Editing a minibinder against a sigma factor-like helix-turn-helix protein

We start with a helical minibinder of 70 residues, set against a sigma factor-like helix-turn-helix DNA-binding protein from Paenibacillaceae. All structures and binding effects here are computed rather than measured, so they may be mistaken.

The target sequence is: MMNKDPFYGARTYAVQYQLDHTKGVRKLLSDRYLIAERRYKGDTDASDILIDLSRAIDMASLSDKQAEAVALVYGYWQLTQQEAGQVMQVSQKQVSTYLTGAIRAITAVFKEWEYGQIIVELAWEEEADYVAESGSNPYSIHS

The starting binder is: MSEEELLELWAIAIRALDAAEYGEDEVSPEEMIEELERAVEVLKGVDSEEAREFLEEAEEALELMKEKYQ

Predicted complex (target, then binder):
């Protein structure tokens, strides 16, 4: 059984995502970075869902603007919609329109794949904080 | 209702959820709440599964905004 991380003897917690609903897909997108950083190393379901999310985004056939908005708001940088609008040189309202179109398309892919509820096990935050300084949001901390 | 109109109503909810969590927005919380209230009323009148999903998020956003700013 490989449910123990040798780092720290970490405690874990479960998060659920209902992938046949837009709310669940939005939650998964919001947690994408968190899952990638903190997934329990024995949890192949967490790794599988990150791979499937990438494949669903590819299959959603997003426009360049939709893909950019997703990458800025739901990717590594985790910008607010206002900050993303500044980067993209569009209004915040336009960012939210790109995001909703993208989330709807991604959800349609998960529905076609017959996904439902997925449960992912994550390590507690305190194990990761001091290591990831260079990966911080470039607009607020790292320059 | 057209697909574009439905997505615009949902975008109001998604923008409000972002503002409720991070406290940043181009418009005042009062304006967002008014816009959300209108979006909720319109979504209630649409008979589709997709509109019901968007309505759920819009109502959640409205509740969070009222709790935070009222």
């Amino acid at each position: 059984m490989m449910n123990k991380d040798p780092f720290y003897g970490a405690r874990t917690y479960a998060v659920q995502y209902q992938l046949d609903h837009t709310k669940g897909v939005r939650k998964l997108l919001s947690d994408r970075y968190l899952i990638a950083e903190r997934r329990y190393k024995g949890d192949t379901d967490a790794s599988d869902i990150l791979i499937d999310l990438s494949r669903a985004i590819d299959m959603a056939s997003l426009s360049d603007k939709q893909a950019e908005a997703v990458a800025l708001v739901y990717g590594y940088w985790q910008l607010t919609q206002q900050e993303a609008g500044q980067v993209m040189q569009v209004s915040q309202k336009q960012v939210s329109t790109y995001l909703t179109g993208a989330i709807r398309a991604i959800t349609a892919v998960f529905k076609e794949w017959e996904y439902g509820q997925i449960i992912v096990e994550l390590a507690w935050e305190e194990e990761a904080d001091y290591v990831a300084e260079s990966g911080s949001n470039p607009y607020s901390i790292h320059s | 209702m057209s697909e574009e109109e439905l997505l615009e109503l949902w975008a109001i909810a998604i923008r409000a959820l972002d503002a409720a969590e991070y406290g940043e927005d181009e418009v005042s919380p009062e304006e967002m709440i008014e816009e959300l209230e209108r979006a909720v009323e319109v979504l209630k009148g649409v008979d589709s599964e997709e509109a019901r999903e968007f309505l759920e998020e819009a109502e959640e956003a409205l509740e969070l905004m009222k709790e935070k700013y009222q």

The binder leans on the target mainly with its first and third helices. On the first, W10 lies against target T22, T100 and I103, while I14 and D18 hydrogen bond with target Q81. The loop that follows reaches target Q92. Glutamates from both helices pair with the target's positively charged K23, R26 and R104. We compare each mutant with the incumbent, the best design so far.

We begin with L17Y, on the first helix, and predicted binding is greatly improved. The leucine only grazes target R26, whereas the tyrosine rests against it and makes a hydrogen bond. A longer side chain with a polar tip plausibly suits an arginine better. Other contacts shift too: binder I14 trades target R26 for S96, binder E24 gains a hydrogen bond to target T80, and binder E35 loses its salt bridge to target K93. This mutant becomes the incumbent.

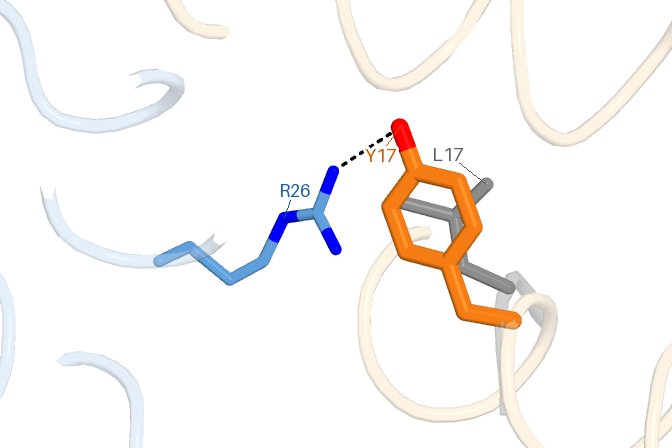
L17Y beside target R26, with the old side chain in gray, the new one in orange and the target in blue. Throughout, dashed lines are the polar contacts of just the one model drawn; the discussion ignores those that don't recur across predictions.

Next is E57I, on the third helix. Computed binding goes down sharply. The glutamate lies against target K23 and R26 and forms a salt bridge with the latter, which isoleucine cannot do. That loss is a likely cause, though the mutant cannot be placed reliably enough to read its contacts.

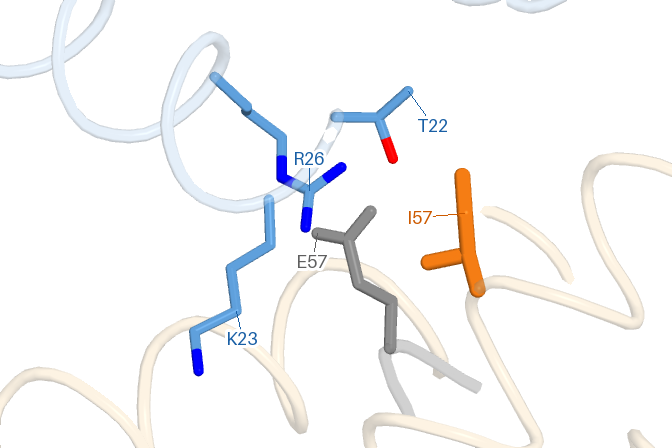
E57I with target T22, K23 and R26.

Back on the first helix, I14F gives a much lower predicted affinity. The isoleucine touches target S96 and T100. The phenylalanine keeps the backbone hydrogen bond to target Q81 and spreads across R26, L99, T100 and I103. Meanwhile binder E56 loses a salt bridge to target K23, and binder E57 loses its packing against target R26 while gaining a hydrogen bond to T22. Perhaps the ring makes room for itself at its neighbors' expense.

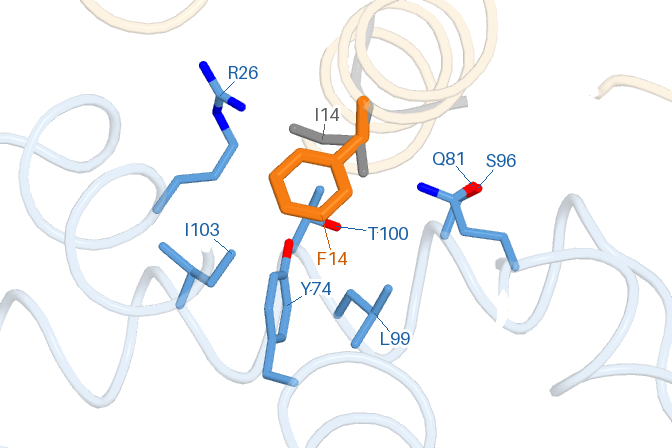
I14F among target R26, Q81, S96, L99, T100 and I103.

With E53V, on the third helix, predicted binding is strongly reduced. The glutamate sits against target H21 and hydrogen bonds to both the backbone and side chain of T22. Valine, short and nonpolar, hardly reaches either residue, and binder Y17 also loses its hydrogen bond to target R26. This suggests that the carboxylate helps anchor the helix.

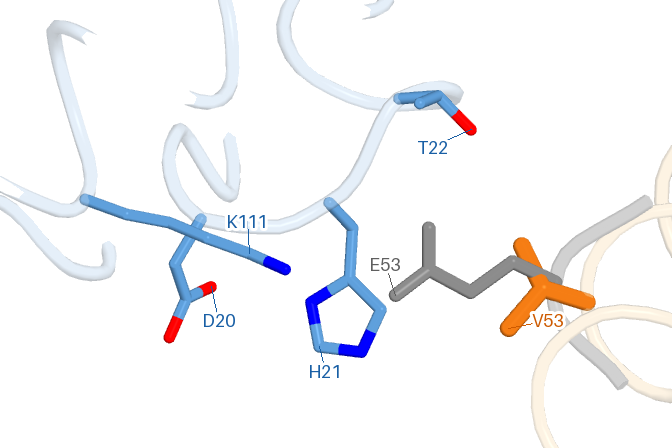
E53V near target D20, H21, T22 and K111.

Now take R15E, on the first helix. Predicted affinity is far lower. The arginine sits close to the like charge of target K93, so reversing it might look attractive, but it also lies along target Q92, K93 and S96. That packing may matter more than the repulsion. The mutant has no dependable modelled placement, so we cannot check.

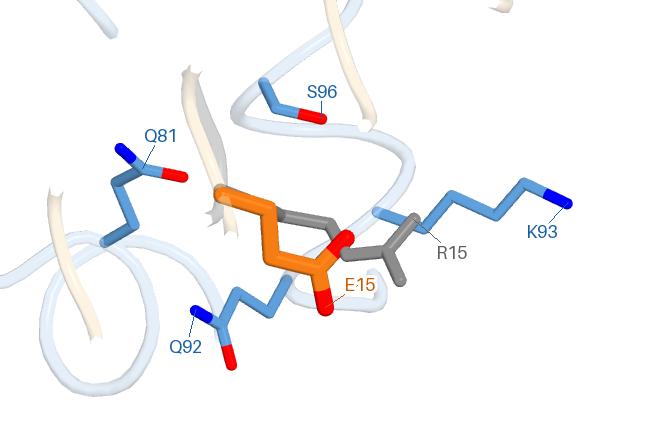
R15E laid onto the earlier design's pose, with target Q81, Q92, K93 and S96.

In the loop, E24Y leaves predicted binding essentially unchanged. The glutamate hydrogen bonds to target T80 and touches Q82, but sits near the negative E83. The tyrosine merely brushes target Q82 and Q92, and binder F54 slips off target T22. Lost contacts and relieved repulsion may roughly cancel. We keep the incumbent.

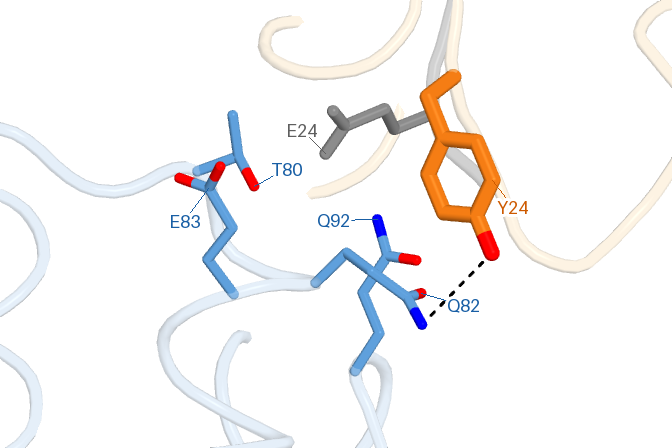
E24Y with target T80, Q82, E83 and Q92.

F54I, on the third helix, sends computed binding down a long way. The phenylalanine rests on target T22, while isoleucine finds no lasting partner. The effects spread, with binder L7 leaving target R104 and binder E24 losing its hydrogen bond to target T80. The ring may therefore help seat the binder as a whole.

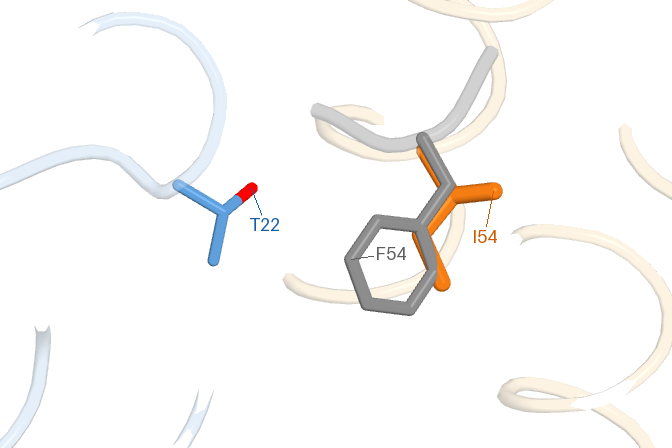
F54I beside target T22.

We return to the loop for D25G, and predicted affinity is higher. Aspartate and glycine both only skim target Q82 and Q92, so the benefit seems indirect. Binder E26 now packs against target Q82, and binder R15 gains a hydrogen bond to target S96 while its charge is no longer close to that of K93. In exchange, binder I14 leaves target S96, and binder E24 loses its hydrogen bond to target T80. Removing the aspartate may let the loop settle differently. The incumbent is now L17Y/D25G.

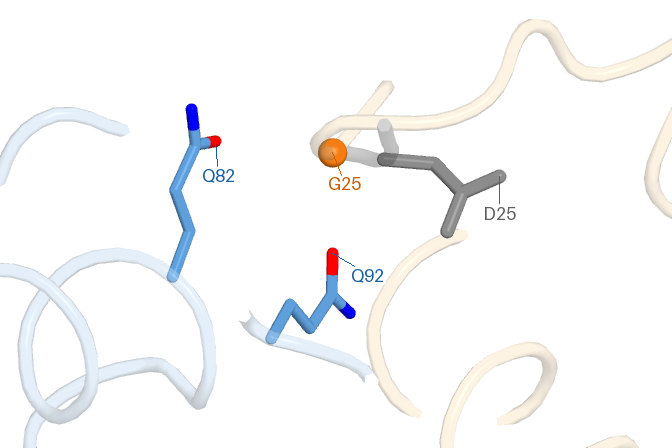
D25G with target Q82 and Q92.

One step along the loop, E26Y greatly reduces predicted binding. The glutamate nestles against target Q82, S91 and Q92, with hydrogen bonds to Q92 that involve the backbone of each partner. Tyrosine keeps only a faint touch on Q92, so the ring apparently cannot reproduce this close polar fit.

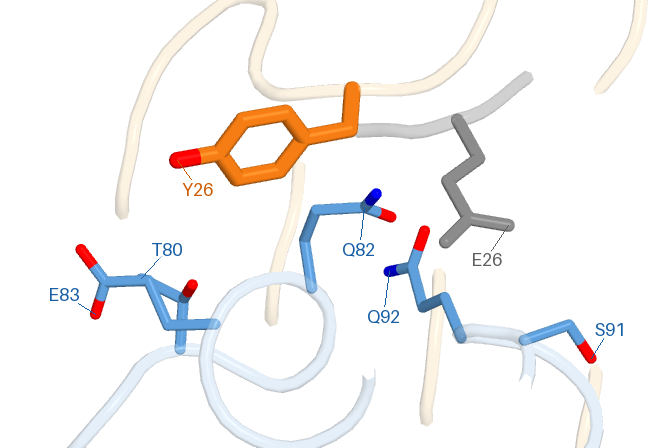
E26Y among target T80, Q82, E83, S91 and Q92.

Y17L restores leucine on the first helix, and computed binding goes down. The hydrogen bond and packing with target R26 give way to a glancing contact. Tyrosine thus appears to remain useful with glycine in the loop.

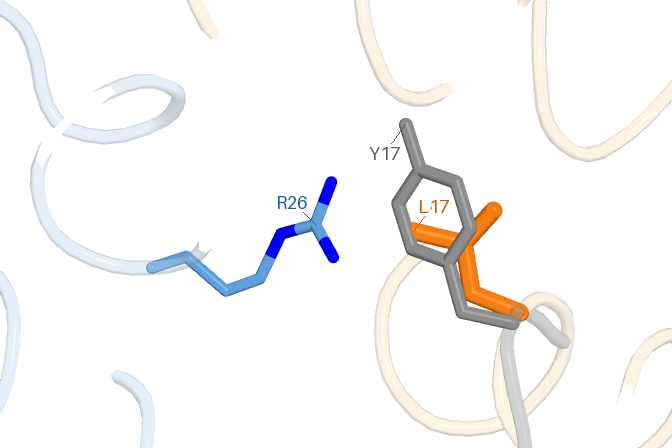
Y17L beside target R26.

For I14V, on the same helix, predicted affinity is lower. Valine keeps both the backbone hydrogen bond to target Q81 and the packing on T100, so the contacts do not explain the drop. With both a larger and a smaller replacement doing worse, isoleucine may be about the size this spot takes.

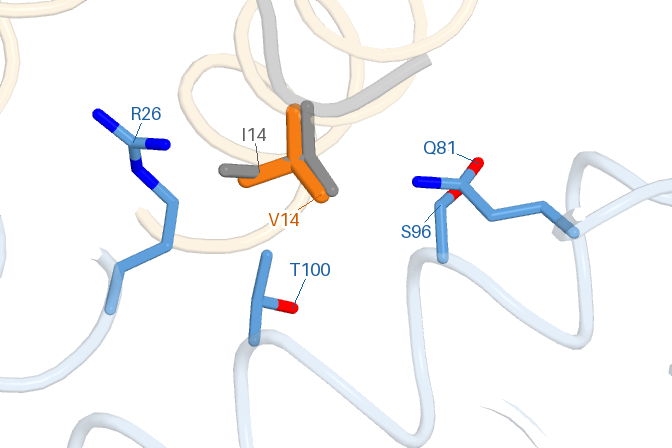
I14V with target R26, Q81, S96 and T100.

The loop edit G25T leaves computed binding about level. Like glycine, threonine scarcely meets target Q82 and Q92, although binder I14 regains target S96 and binder E24 regains target T80. Since threonine does as well, the benefit of D25G probably comes from removing aspartate more than from glycine's flexibility. Glycine stays in the incumbent.

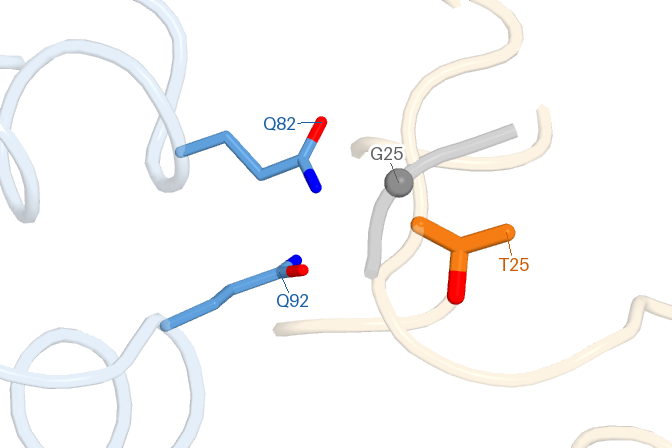
G25T near target Q82 and Q92.

With E26L, also in the loop, predicted affinity is much lower. Leucine holds none of the glutamate's contacts with target Q82, S91 and Q92. Binder G25 picks up a backbone hydrogen bond to target Q82, but binder E24 ends up near the like charge of target E83. A hydrophobic side chain seems poorly matched to this polar patch.

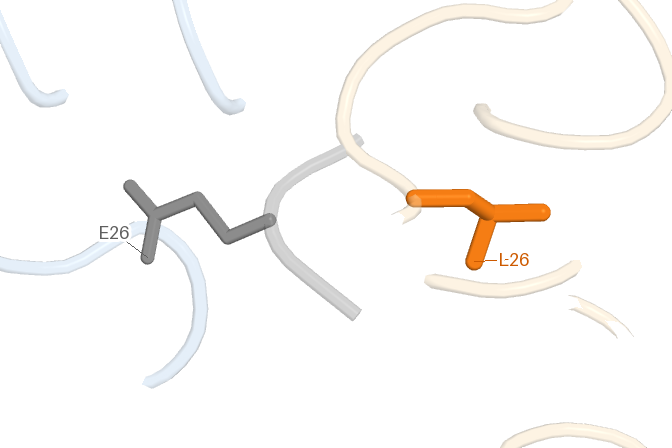
E26L, with the old binder laid onto the new pose.

At the same position, E26R brings computed binding down steeply. The new arginine just brushes target Q82, and the hydrogen bonds with target Q92 are gone. Being long and polar is evidently not enough. Together, the replacements here suggest a need for glutamate's particular shape and its ability to accept hydrogen bonds.

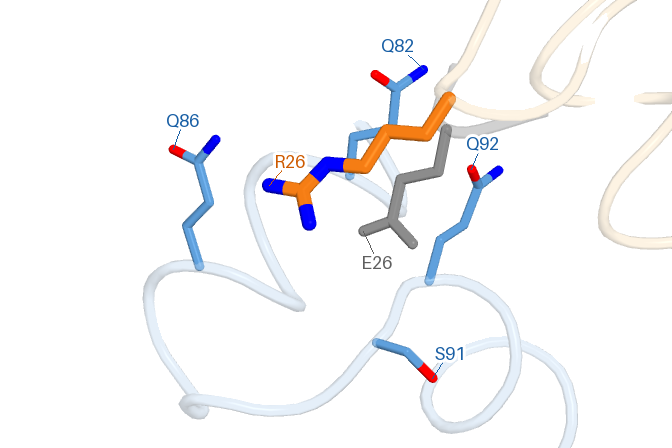
E26R with target Q82, Q86, S91 and Q92.

On the first helix we come to D18A, where predicted binding is heavily reduced. The aspartate packs against target Q81 and hydrogen bonds to its backbone. Alanine's methyl group cannot make that bond and hardly reaches Q81. Binder E26 also loses target Q82, so the aspartate may help position the nearby loop.

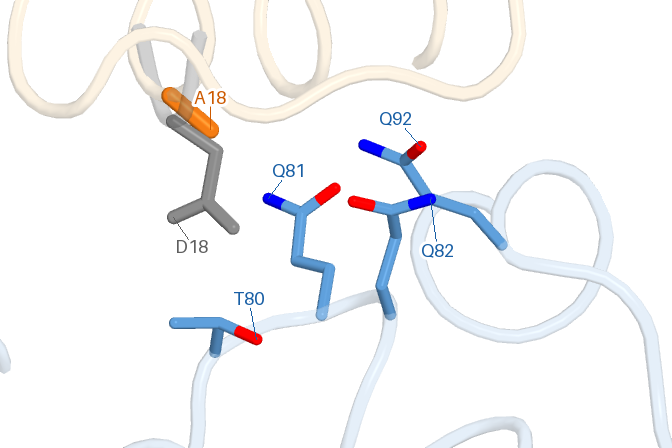
D18A near target T80, Q81, Q82 and Q92.

Earlier in that helix, L7I lowers predicted affinity. Both side chains lie against target R104, which binder W10 now touches as well. The contacts offer no clear cause, though isoleucine branches close to the backbone and generally suits a helix less well.

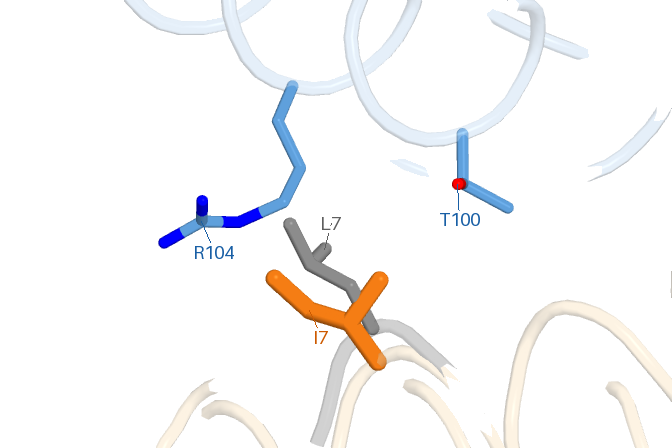
L7I with target T100 and R104.

In the loop, E24R makes computed binding go down. In this incumbent the glutamate only grazes target Q82, and arginine does the same, forming no salt bridge with target E83. The contacts leave this result unexplained.

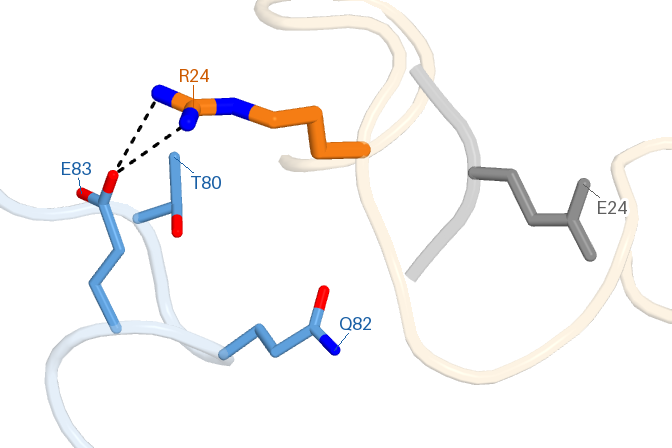
E24R near target T80, Q82 and E83.

The best design overall is therefore L17Y/D25G. Its predicted binding is greatly improved over the start, and its interface is modelled with confidence.

Its sequence is: MSEEELLELWAIAIRAYDAAEYGEGEVSPEEMIEELERAVEVLKGVDSEEAREFLEEAEEALELMKEKYQ

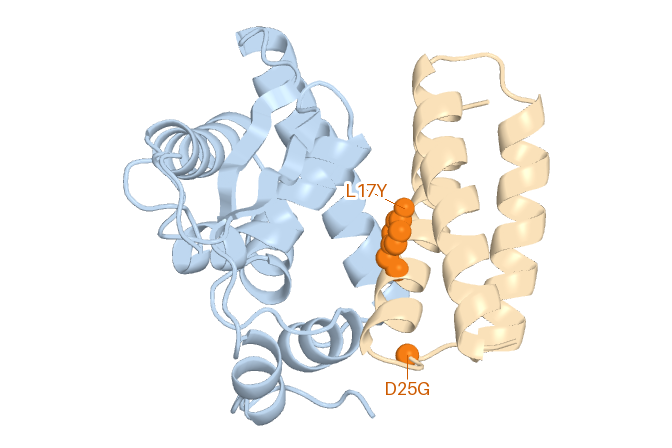
The whole final complex, with the target in pale blue, the binder in pale orange and the L17Y/D25G edits as orange spheres.

So what does this target want from a binder? The predictions favor a closely fitted hydrophobic center with specific polar contacts around it. In the center, they prefer binder I14 against target T100 and binder F54 against target T22, with binder L7 alongside target R104. Binder W10 sits here too, though no edit tests it.

Around that center, they favor tyrosine at binder position 17 and glutamate at 57 to meet target R26, and arginine at 15 to lie along target Q92, K93 and S96. They also favor acidic residues where the target's backbone offers hydrogen bonds: binder D18 at target Q81, binder E26 at target Q92, and binder E53 at target T22. Other binder glutamates, also untested, pair with target K23 and R104.

In the loop, glycine or threonine is preferred to aspartate at position 25, and position 24 tolerates tyrosine but fares worse with arginine, although those were tried in different incumbents. Above all, the predictions argue against giving up the acidic anchors, reversing the charge at 15, removing the ring at 54, or adding one at 14.